The binder covered a mostly helical surface of the TnpV protein from Bacillota, where leucine, isoleucine and phenylalanine side chains formed a hydrophobic patch bordered by glutamates and lysines.

Target sequence: MKSLYEELNGSYIEIGDVKIPALMSVDTNYEIGFWGQRHKAYLKENHRVIYYNLLTKGKLNSYLHKIDNRAKEQYDLIVKLFSESQGITEELKAENQMLWVQKMNNISNQAREIIYKEIIATKLKMIQKHK

Starting minibinder, 75 residues: DMAMLRAIKFIKRARVPPSLLRRAVRAALRRIRNAPDPESPEGQARVLAKLERRLKRLLARGGEGTPEDDEADDD

Modelled complex:
Amino acid sequence: MKSLYEELNGSYIEIGDVKIPALMSVDTNYEIGFWGQRHKAYLKENHRVIYYNLLTKGKLNSYLHKIDNRAKEQYDLIVKLFSESQGITEELKAENQMLWVQKMNNISNQAREIIYKEIIATKLKMIQKHK
Amino acid sequence: DMAMLRAIKFIKRARVPPSLLRRAVRAALRRIRNAPDPESPEGQARVLAKLERRLKRLLARGGEGTPEDDEADDD
Repeated sequence: MKSLYEELNGSYIEIGDVKIPALMSVDTNYEIGFWGQRHKAYLKENHRVIYYNLLTKGKLNSYLHKIDNRAKEQYDLIVKLFSESQGITEELKAENQMLWVQKMNNISNQAREIIYKEIIATKLKMIQKHK
Repeated sequence: DMAMLRAIKFIKRARVPPSLLRRAVRAALRRIRNAPDPESPEGQARVLAKLERRLKRLLARGGEGTPEDDEADDD
């Protein structure tokens, strides 16, 4: 009798000397952009237990997709807050496009730094209680 | 959305300095990163609510305190 794993063209991934079943068709449906890929690298280097737990449960890509969306949403929030609070306007863009670009690039750089430090390369804890 | 407009109006009316805004945003994001659903629309509104609360506290203190103080407080 074929398992569900075999019916889905299941495959194994090798991690060191160990073979682990992979449900690639389900987990690979999630797109992972700029932030998600960077968080993946961070997890793989700094939180190996969490990384392999997510991978073996077939939840890595869905988790990274959520992180990617969160990072994009918070990035846009920061850019909007900073630009509006600093009065960077369409009028400035029309009068001095170079200065407008300079100010917006500075804000973009600050936003990327904040997102990286607070969302992407952040220390993760196993903060789960039985309840 | 309405939470974003409210936050922007508050920041402009209180004339929040850029450095204080940056500090408050970082603190708000740290407090939310362990939330059960970081993607949700409720998560975005929660960030903005935390941001406004943090800004009010920092303005009441005249901007005093250290980044460690920002991390230690959790309402």

All structures and effects on binding here were computed, so they are plausible estimates rather than measurements.

At the start, the binder's first helix lay against target L77, L81 and E84, and its second against target I78, F82, I114 and E118. The following loop reached target K66, N69 and R70, while the third helix met target Q74, L77 and L81. Each candidate was made by mutating the best binder so far, called the parent sequence.

## Candidate 1

If K12→R + L29→M + E39→D was introduced, binding was predicted to weaken greatly. In the parent, K12 formed a salt bridge with target E84, L29 rested against target Q74 and E118, and E39 hydrogen-bonded to target N69. Although each mutation was conservative, the candidate could not be placed reliably, leaving the cause unresolved.

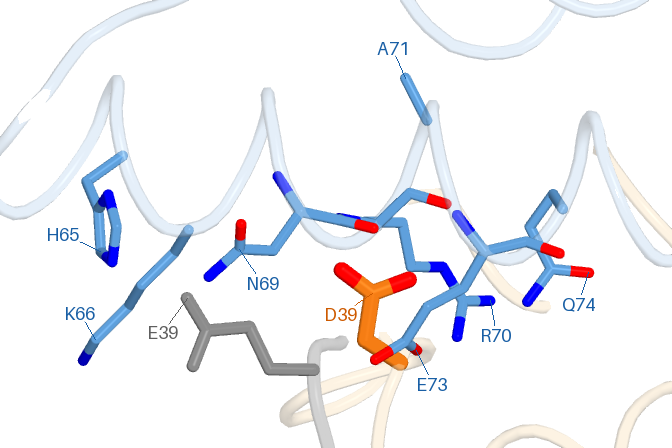
E39→D overlaid on the parent pose near target K66, N69 and R70, with the old side chain gray, the new one orange and target residues blue. Only one of the repeated predictions is pictured each time, with dashes for its possible hydrogen bonds; the text goes by what most predictions agree on, which may be fewer bonds.

## Candidate 2

The thing to know about I8→R + R26→N was that it sharply weakened the predicted interaction. I8 had lain against target K80 and E84, and R26 had paired with target E118. No dependable pose emerged, but adding charge at a packing position and removing a salt bridge were both plausible costs.

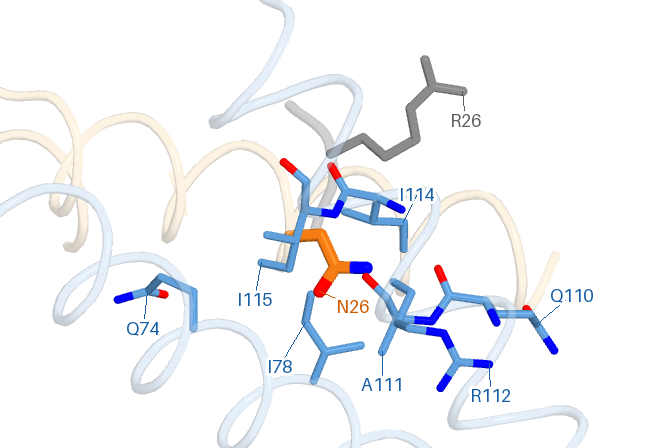
R26→N overlaid on the parent pose near target Q110, I114 and I115.

## Candidate 3

Carrying I8→V + R30→E + E39→D, the modelled complex appeared far less stable than the parent's. Its geometry was uncertain. Reversing the charge of R30 may have turned a salt bridge with target E118 into repulsion, while the other mutations shortened two contacting side chains.

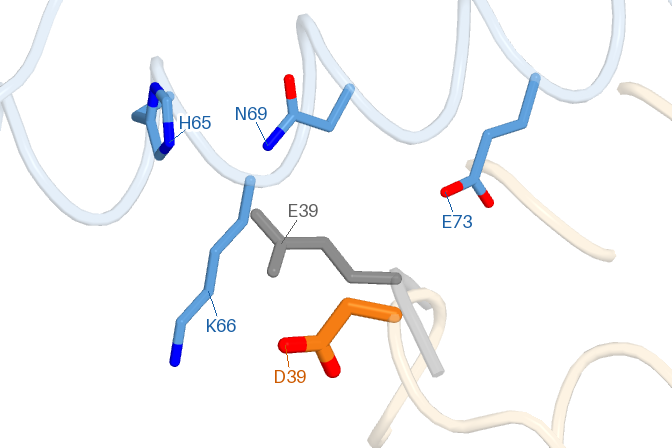
E39→D overlaid on the parent pose near target K66 and N69.

## Candidate 4

The short version for I8→E + K12→N + L29→I: much worse predicted binding. Binder I8 and K12 had both contacted target E84, so the mutations may have put an acid beside that glutamate while removing its positive partner. No trustworthy structure was available to check this.

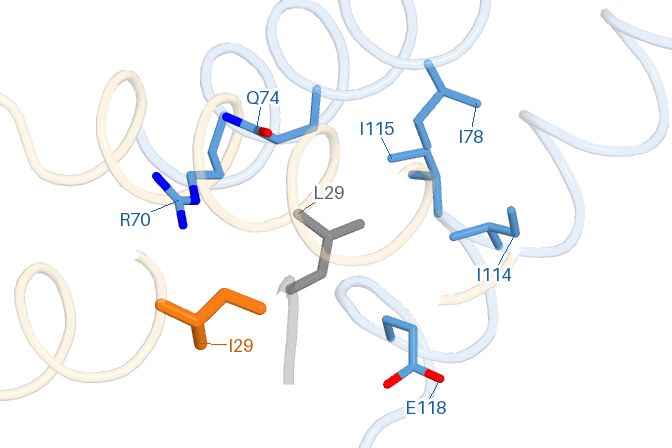
L29→I overlaid on the parent pose near target Q74 and E118.

## Candidate 5

Binding was computed for M4→E + R22→M + R26→N, which hurt it badly. M4 had nestled among target L77, K80 and L81, a largely nonpolar site probably ill suited to glutamate. Both arginines had touched target I114, and asparagine could not replace the R26 salt bridge. The new contacts remained uncertain.

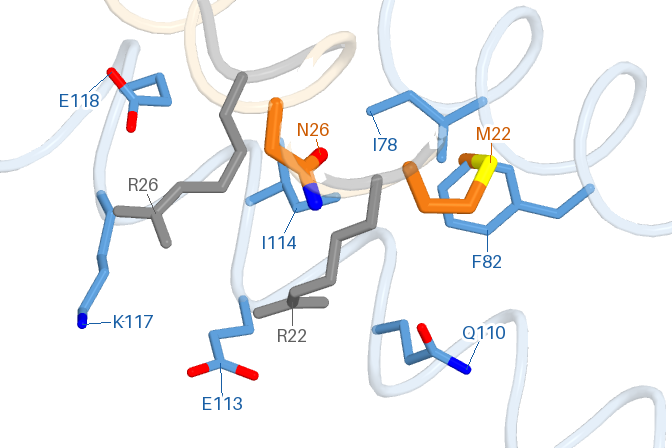
R22→M + R26→N overlaid on the parent pose near target I114 and E118.

## Candidate 6

If I11→Q + N34→L + P38→R was introduced, binding was expected to fall steeply. I11 had contacted target L81 and S85, P38 had leaned on target R70, and N34 had no steady partner. Lost hydrophobic packing and repulsion between arginines were possible causes, though no reliable pose supported either.

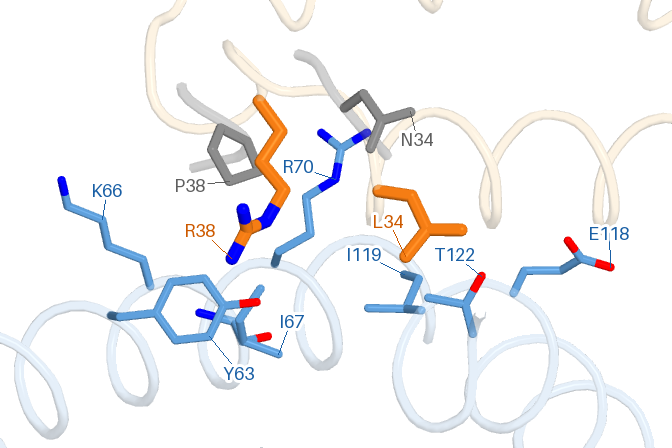
P38→R + N34→L overlaid on the parent pose near target K66, I67 and R70.

## Candidate 7

The thing to know about R22→V + L29→R + P38→D was that it greatly weakened the modelled interaction. The binder found no clear placement. Valine may have been too short to reach target I114, and arginine may have fitted poorly where L29 had sat against target Q74 and E118.

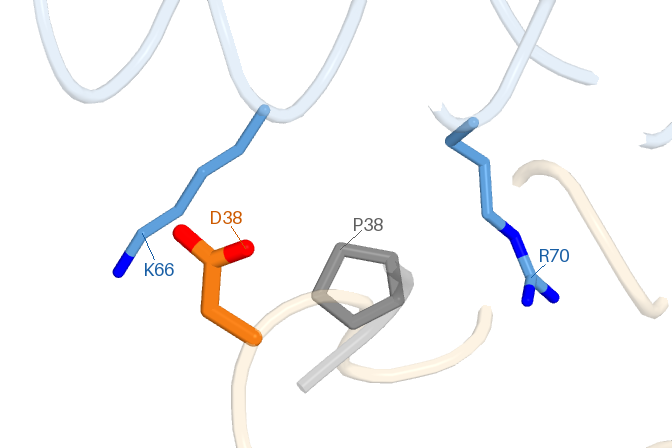
P38→D overlaid on the parent pose near target K66 and R70.

## Candidate 8

Carrying M4→P + L29→A + E39→D, the predicted complex appeared much less stable than the parent's, with no well-defined arrangement. Proline could have disturbed the first helix, and alanine removed most of a packing side chain. E39→D was never tested alone, so its share was unknown.

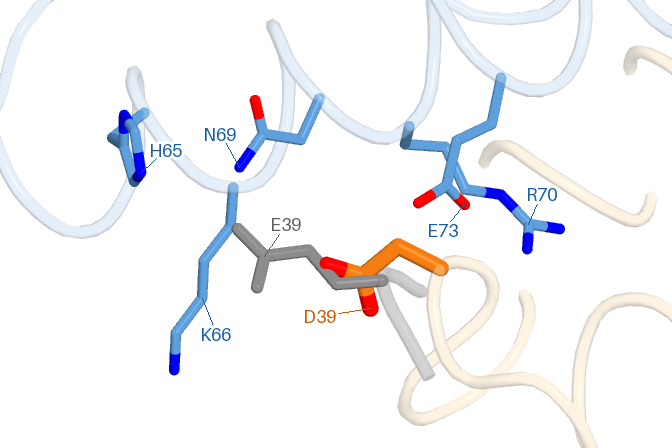
E39→D overlaid on the parent pose near target K66, N69 and R70.

## Candidate 9

The short version for L21→N + Q44→M: far poorer binding was predicted. L21 had made a hydrophobic contact with target F82, and Q44 a hydrogen bond to target Q74. Swapping polar and nonpolar character probably mismatched these partners, although the resulting pose was too uncertain to inspect.

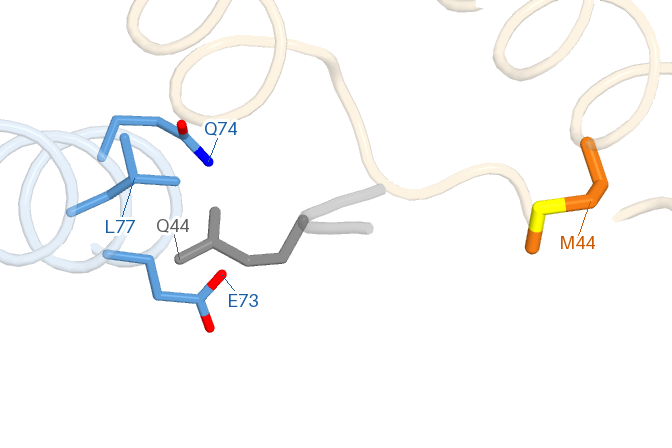
Q44→M overlaid on the parent pose near target E73, Q74 and L77.

## Candidate 10

Binding was modelled for R22→N + R33→L + L48→F, which hurt it. N22 still touched target I114, but position 33 traded its salt bridge with target E118 and hydrogen bond to T122 for packing against target R70 and I119. F48 only grazed target L77, and binder E39 lost its hold on target N69. The new packing apparently did not repay these losses.

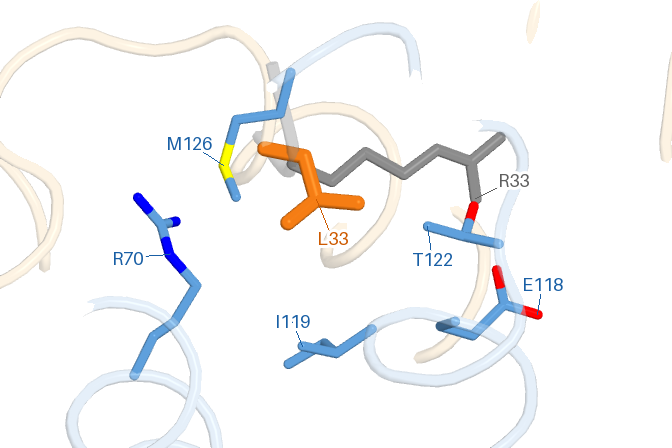
R33→L with target R70, E118, I119 and T122.

## Candidate 11

If R26→F + N34→E was introduced, binding was predicted to drop sharply. Phenylalanine could not keep the R26 salt bridge to target E118, and both mutations made the second helix less positive. That may have mattered beside an acidic residue, but no credible pose was obtained.

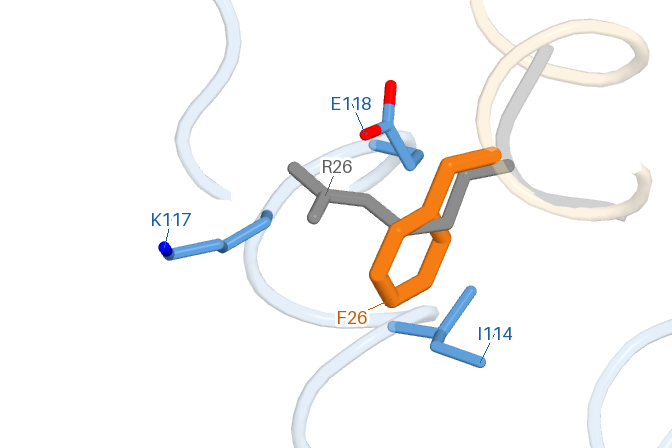
R26→F overlaid on the parent pose near target I114, K117 and E118.

## Candidate 12

The thing to know about M4→F + P36→D was that it greatly strengthened the predicted interaction. F4 kept methionine's contacts with target L77, K80 and L81 and also reached E84. Binder I8 gained packing against target L81, and binder I32 against target Q74, while binder R33 stopped packing against target T122.

The aromatic ring plausibly covered the hydrophobic patch better. Loop position 36 had no steady target contact before or after, but an indirect contribution could not be excluded. This candidate became the parent sequence.

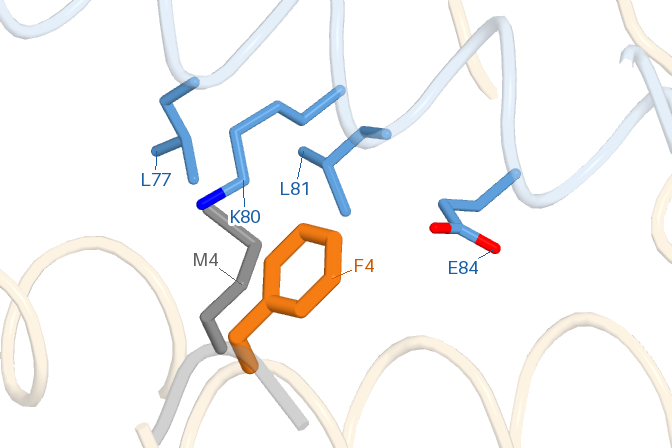
M4→F with target L77, K80, L81 and E84.

## Candidate 13

Carrying K50→R + D69→E, the computed complex appeared far less stable than the new parent's. Neither position, in the binder's third and fourth helices, engaged the target before or after. Binder Q44 lost its hydrogen bond to target Q74, but the contacts did little else to explain so large a drop.

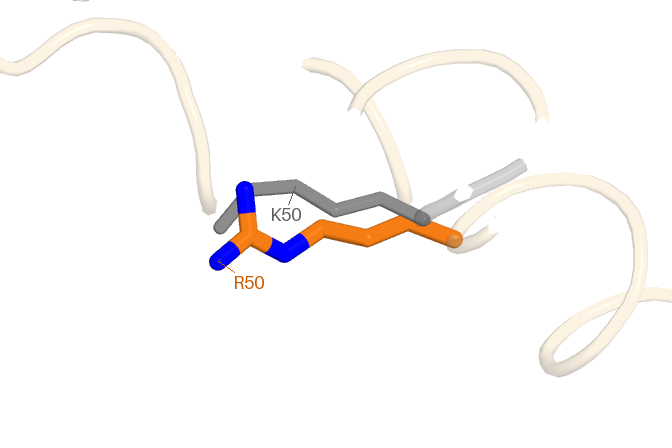
K50→R, with no target residue close enough to draw.

## Candidate 14

The short version for R30→H + N34→W + V47→Y: worse predicted binding. H30 hydrogen-bonded to target E118 in place of a salt bridge. N34 had hydrogen-bonded to target R70 in this parent; W34 made a backbone hydrogen bond there and lay against target I67, R70 and K125. Y47 firmed up a marginal contact with target L77.

The lost charge pair, along with lost packing such as binder R26 against target I114, may have outweighed these additions.

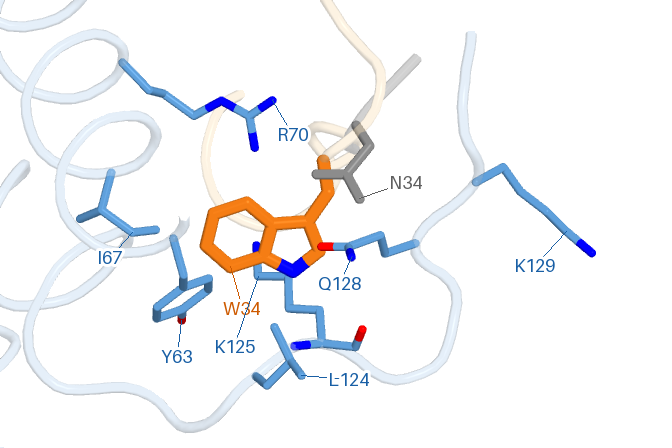
N34→W with target I67, R70 and K125.

## Candidate 15

Binding was computed for R22→Y + I32→L + R54→F, which helped it. In the parent, R22 touched target F82 and hydrogen-bonded to Q110. Y22 instead lay against target E113 and I114 and hydrogen-bonded to E113, a ring and hydroxyl seemingly suited to this mixed surface. L32 gave up contacts with target R70 and Q74, and position 54 stayed off the interface.

The binder also shifted, moving F4 from target K80, L81 and E84 toward Q74 and I78. No single mutation could be credited, and all three entered the parent sequence.

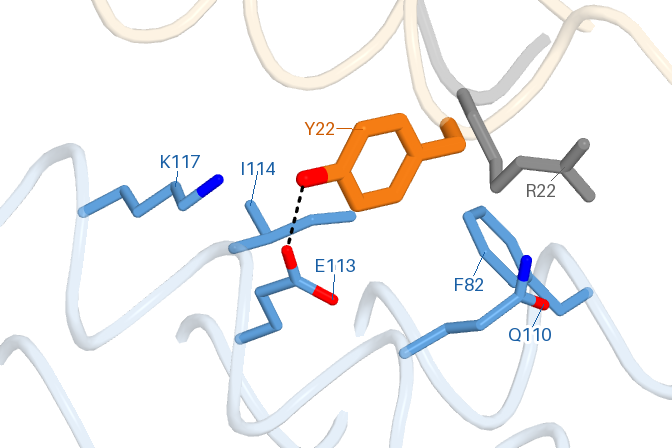
R22→Y with target F82, Q110, E113 and I114.

## Candidate 16

If D1→N + N34→G was introduced, binding was expected to weaken. D1 had only brushed target E73 and Q74, and N1 had no lasting contact. Position 34 exchanged a faint contact with target K125 for equally faint ones with R70 and M126. The pose shifted, returning F4 toward target K80, L81 and E84. Glycine may have loosened the second helix, though that was not isolated.

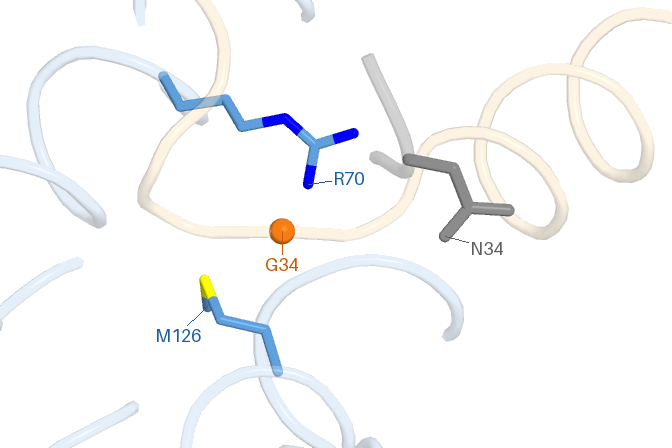
N34→G near target R70 and M126, with the parent overlaid on the new pose.

## Candidate 17

The thing to know about F4→M + Y22→T was that it weakened the modelled interaction. As the binder shifted, position 4 kept target L77 but exchanged Q74 and I78 for K80 and L81. T22 retained target I114 but lost the packing and hydrogen bond with E113. This suggested that at least one of the two rings was useful.

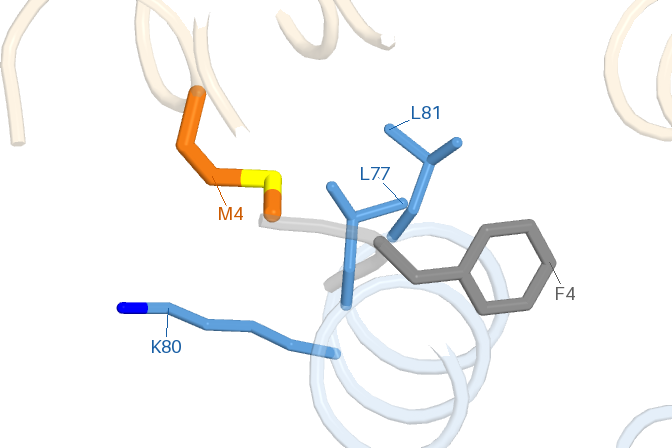
F4→M near target L77, K80 and L81, with the parent overlaid on the new pose.

## Candidate 18

Carrying D1→L + Y22→M, the predicted complex appeared far less stable than the parent's. L1 settled against target E73, and M22 touched target F82, Q110, E113 and I114. However, the tyrosine's hydrogen bond to target E113 disappeared, as did binder P18's packing against target S85. Broader contact apparently did not compensate, although L1 could also have been responsible.

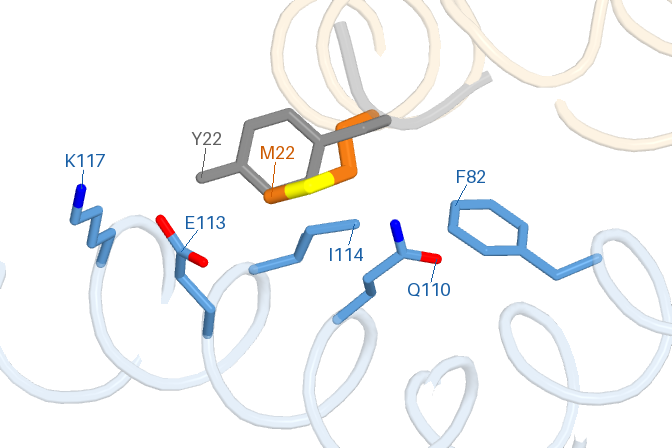
Y22→M with target F82, Q110, E113 and I114.

## What the predictions favored

The best design was candidate 15, carrying M4→F + R22→Y + I32→L + P36→D + R54→F. It was predicted to bind far better than the start, with a confidently modelled interface.

Final sequence: DMAFLRAIKFIKRARVPPSLLYRAVRAALRRLRNADDPESPEGQARVLAKLERFLKRLLARGGEGTPEDDEADDD

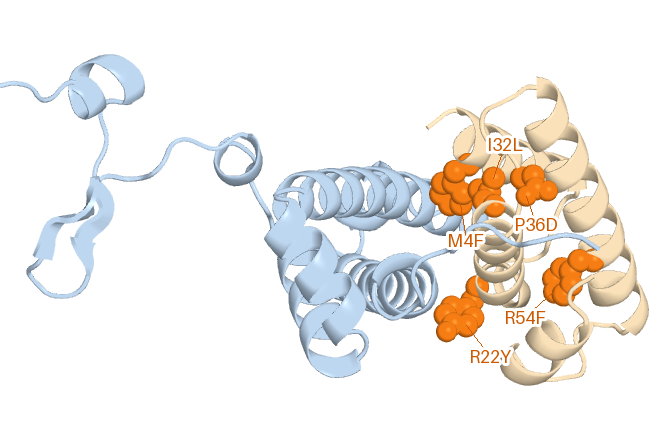
The final complex, with the target pale blue, the binder pale orange and side chains that differ from the start as orange spheres.

The predictions favored a hydrophobic center, with binder F4, L5, I8, L21 and V25 covering target L77, I78, L81, F82 and I114. Aromatic residues at positions 4 and 22 accompanied the gains, with Y22 also supplying a hydrogen bond to target E113, though neither was tested alone. At the edges, they favored positive side chains: binder K12 for target E84, and binder R26, R30 and R33 around target E118, against which binder L29 also packed.

Candidates that removed those salt bridges, or put polar or charged residues at hydrophobic contact positions, were predicted to fare worse. Added bulk did not reliably compensate for lost polar contacts, and even conservative mutations away from the interface could be costly.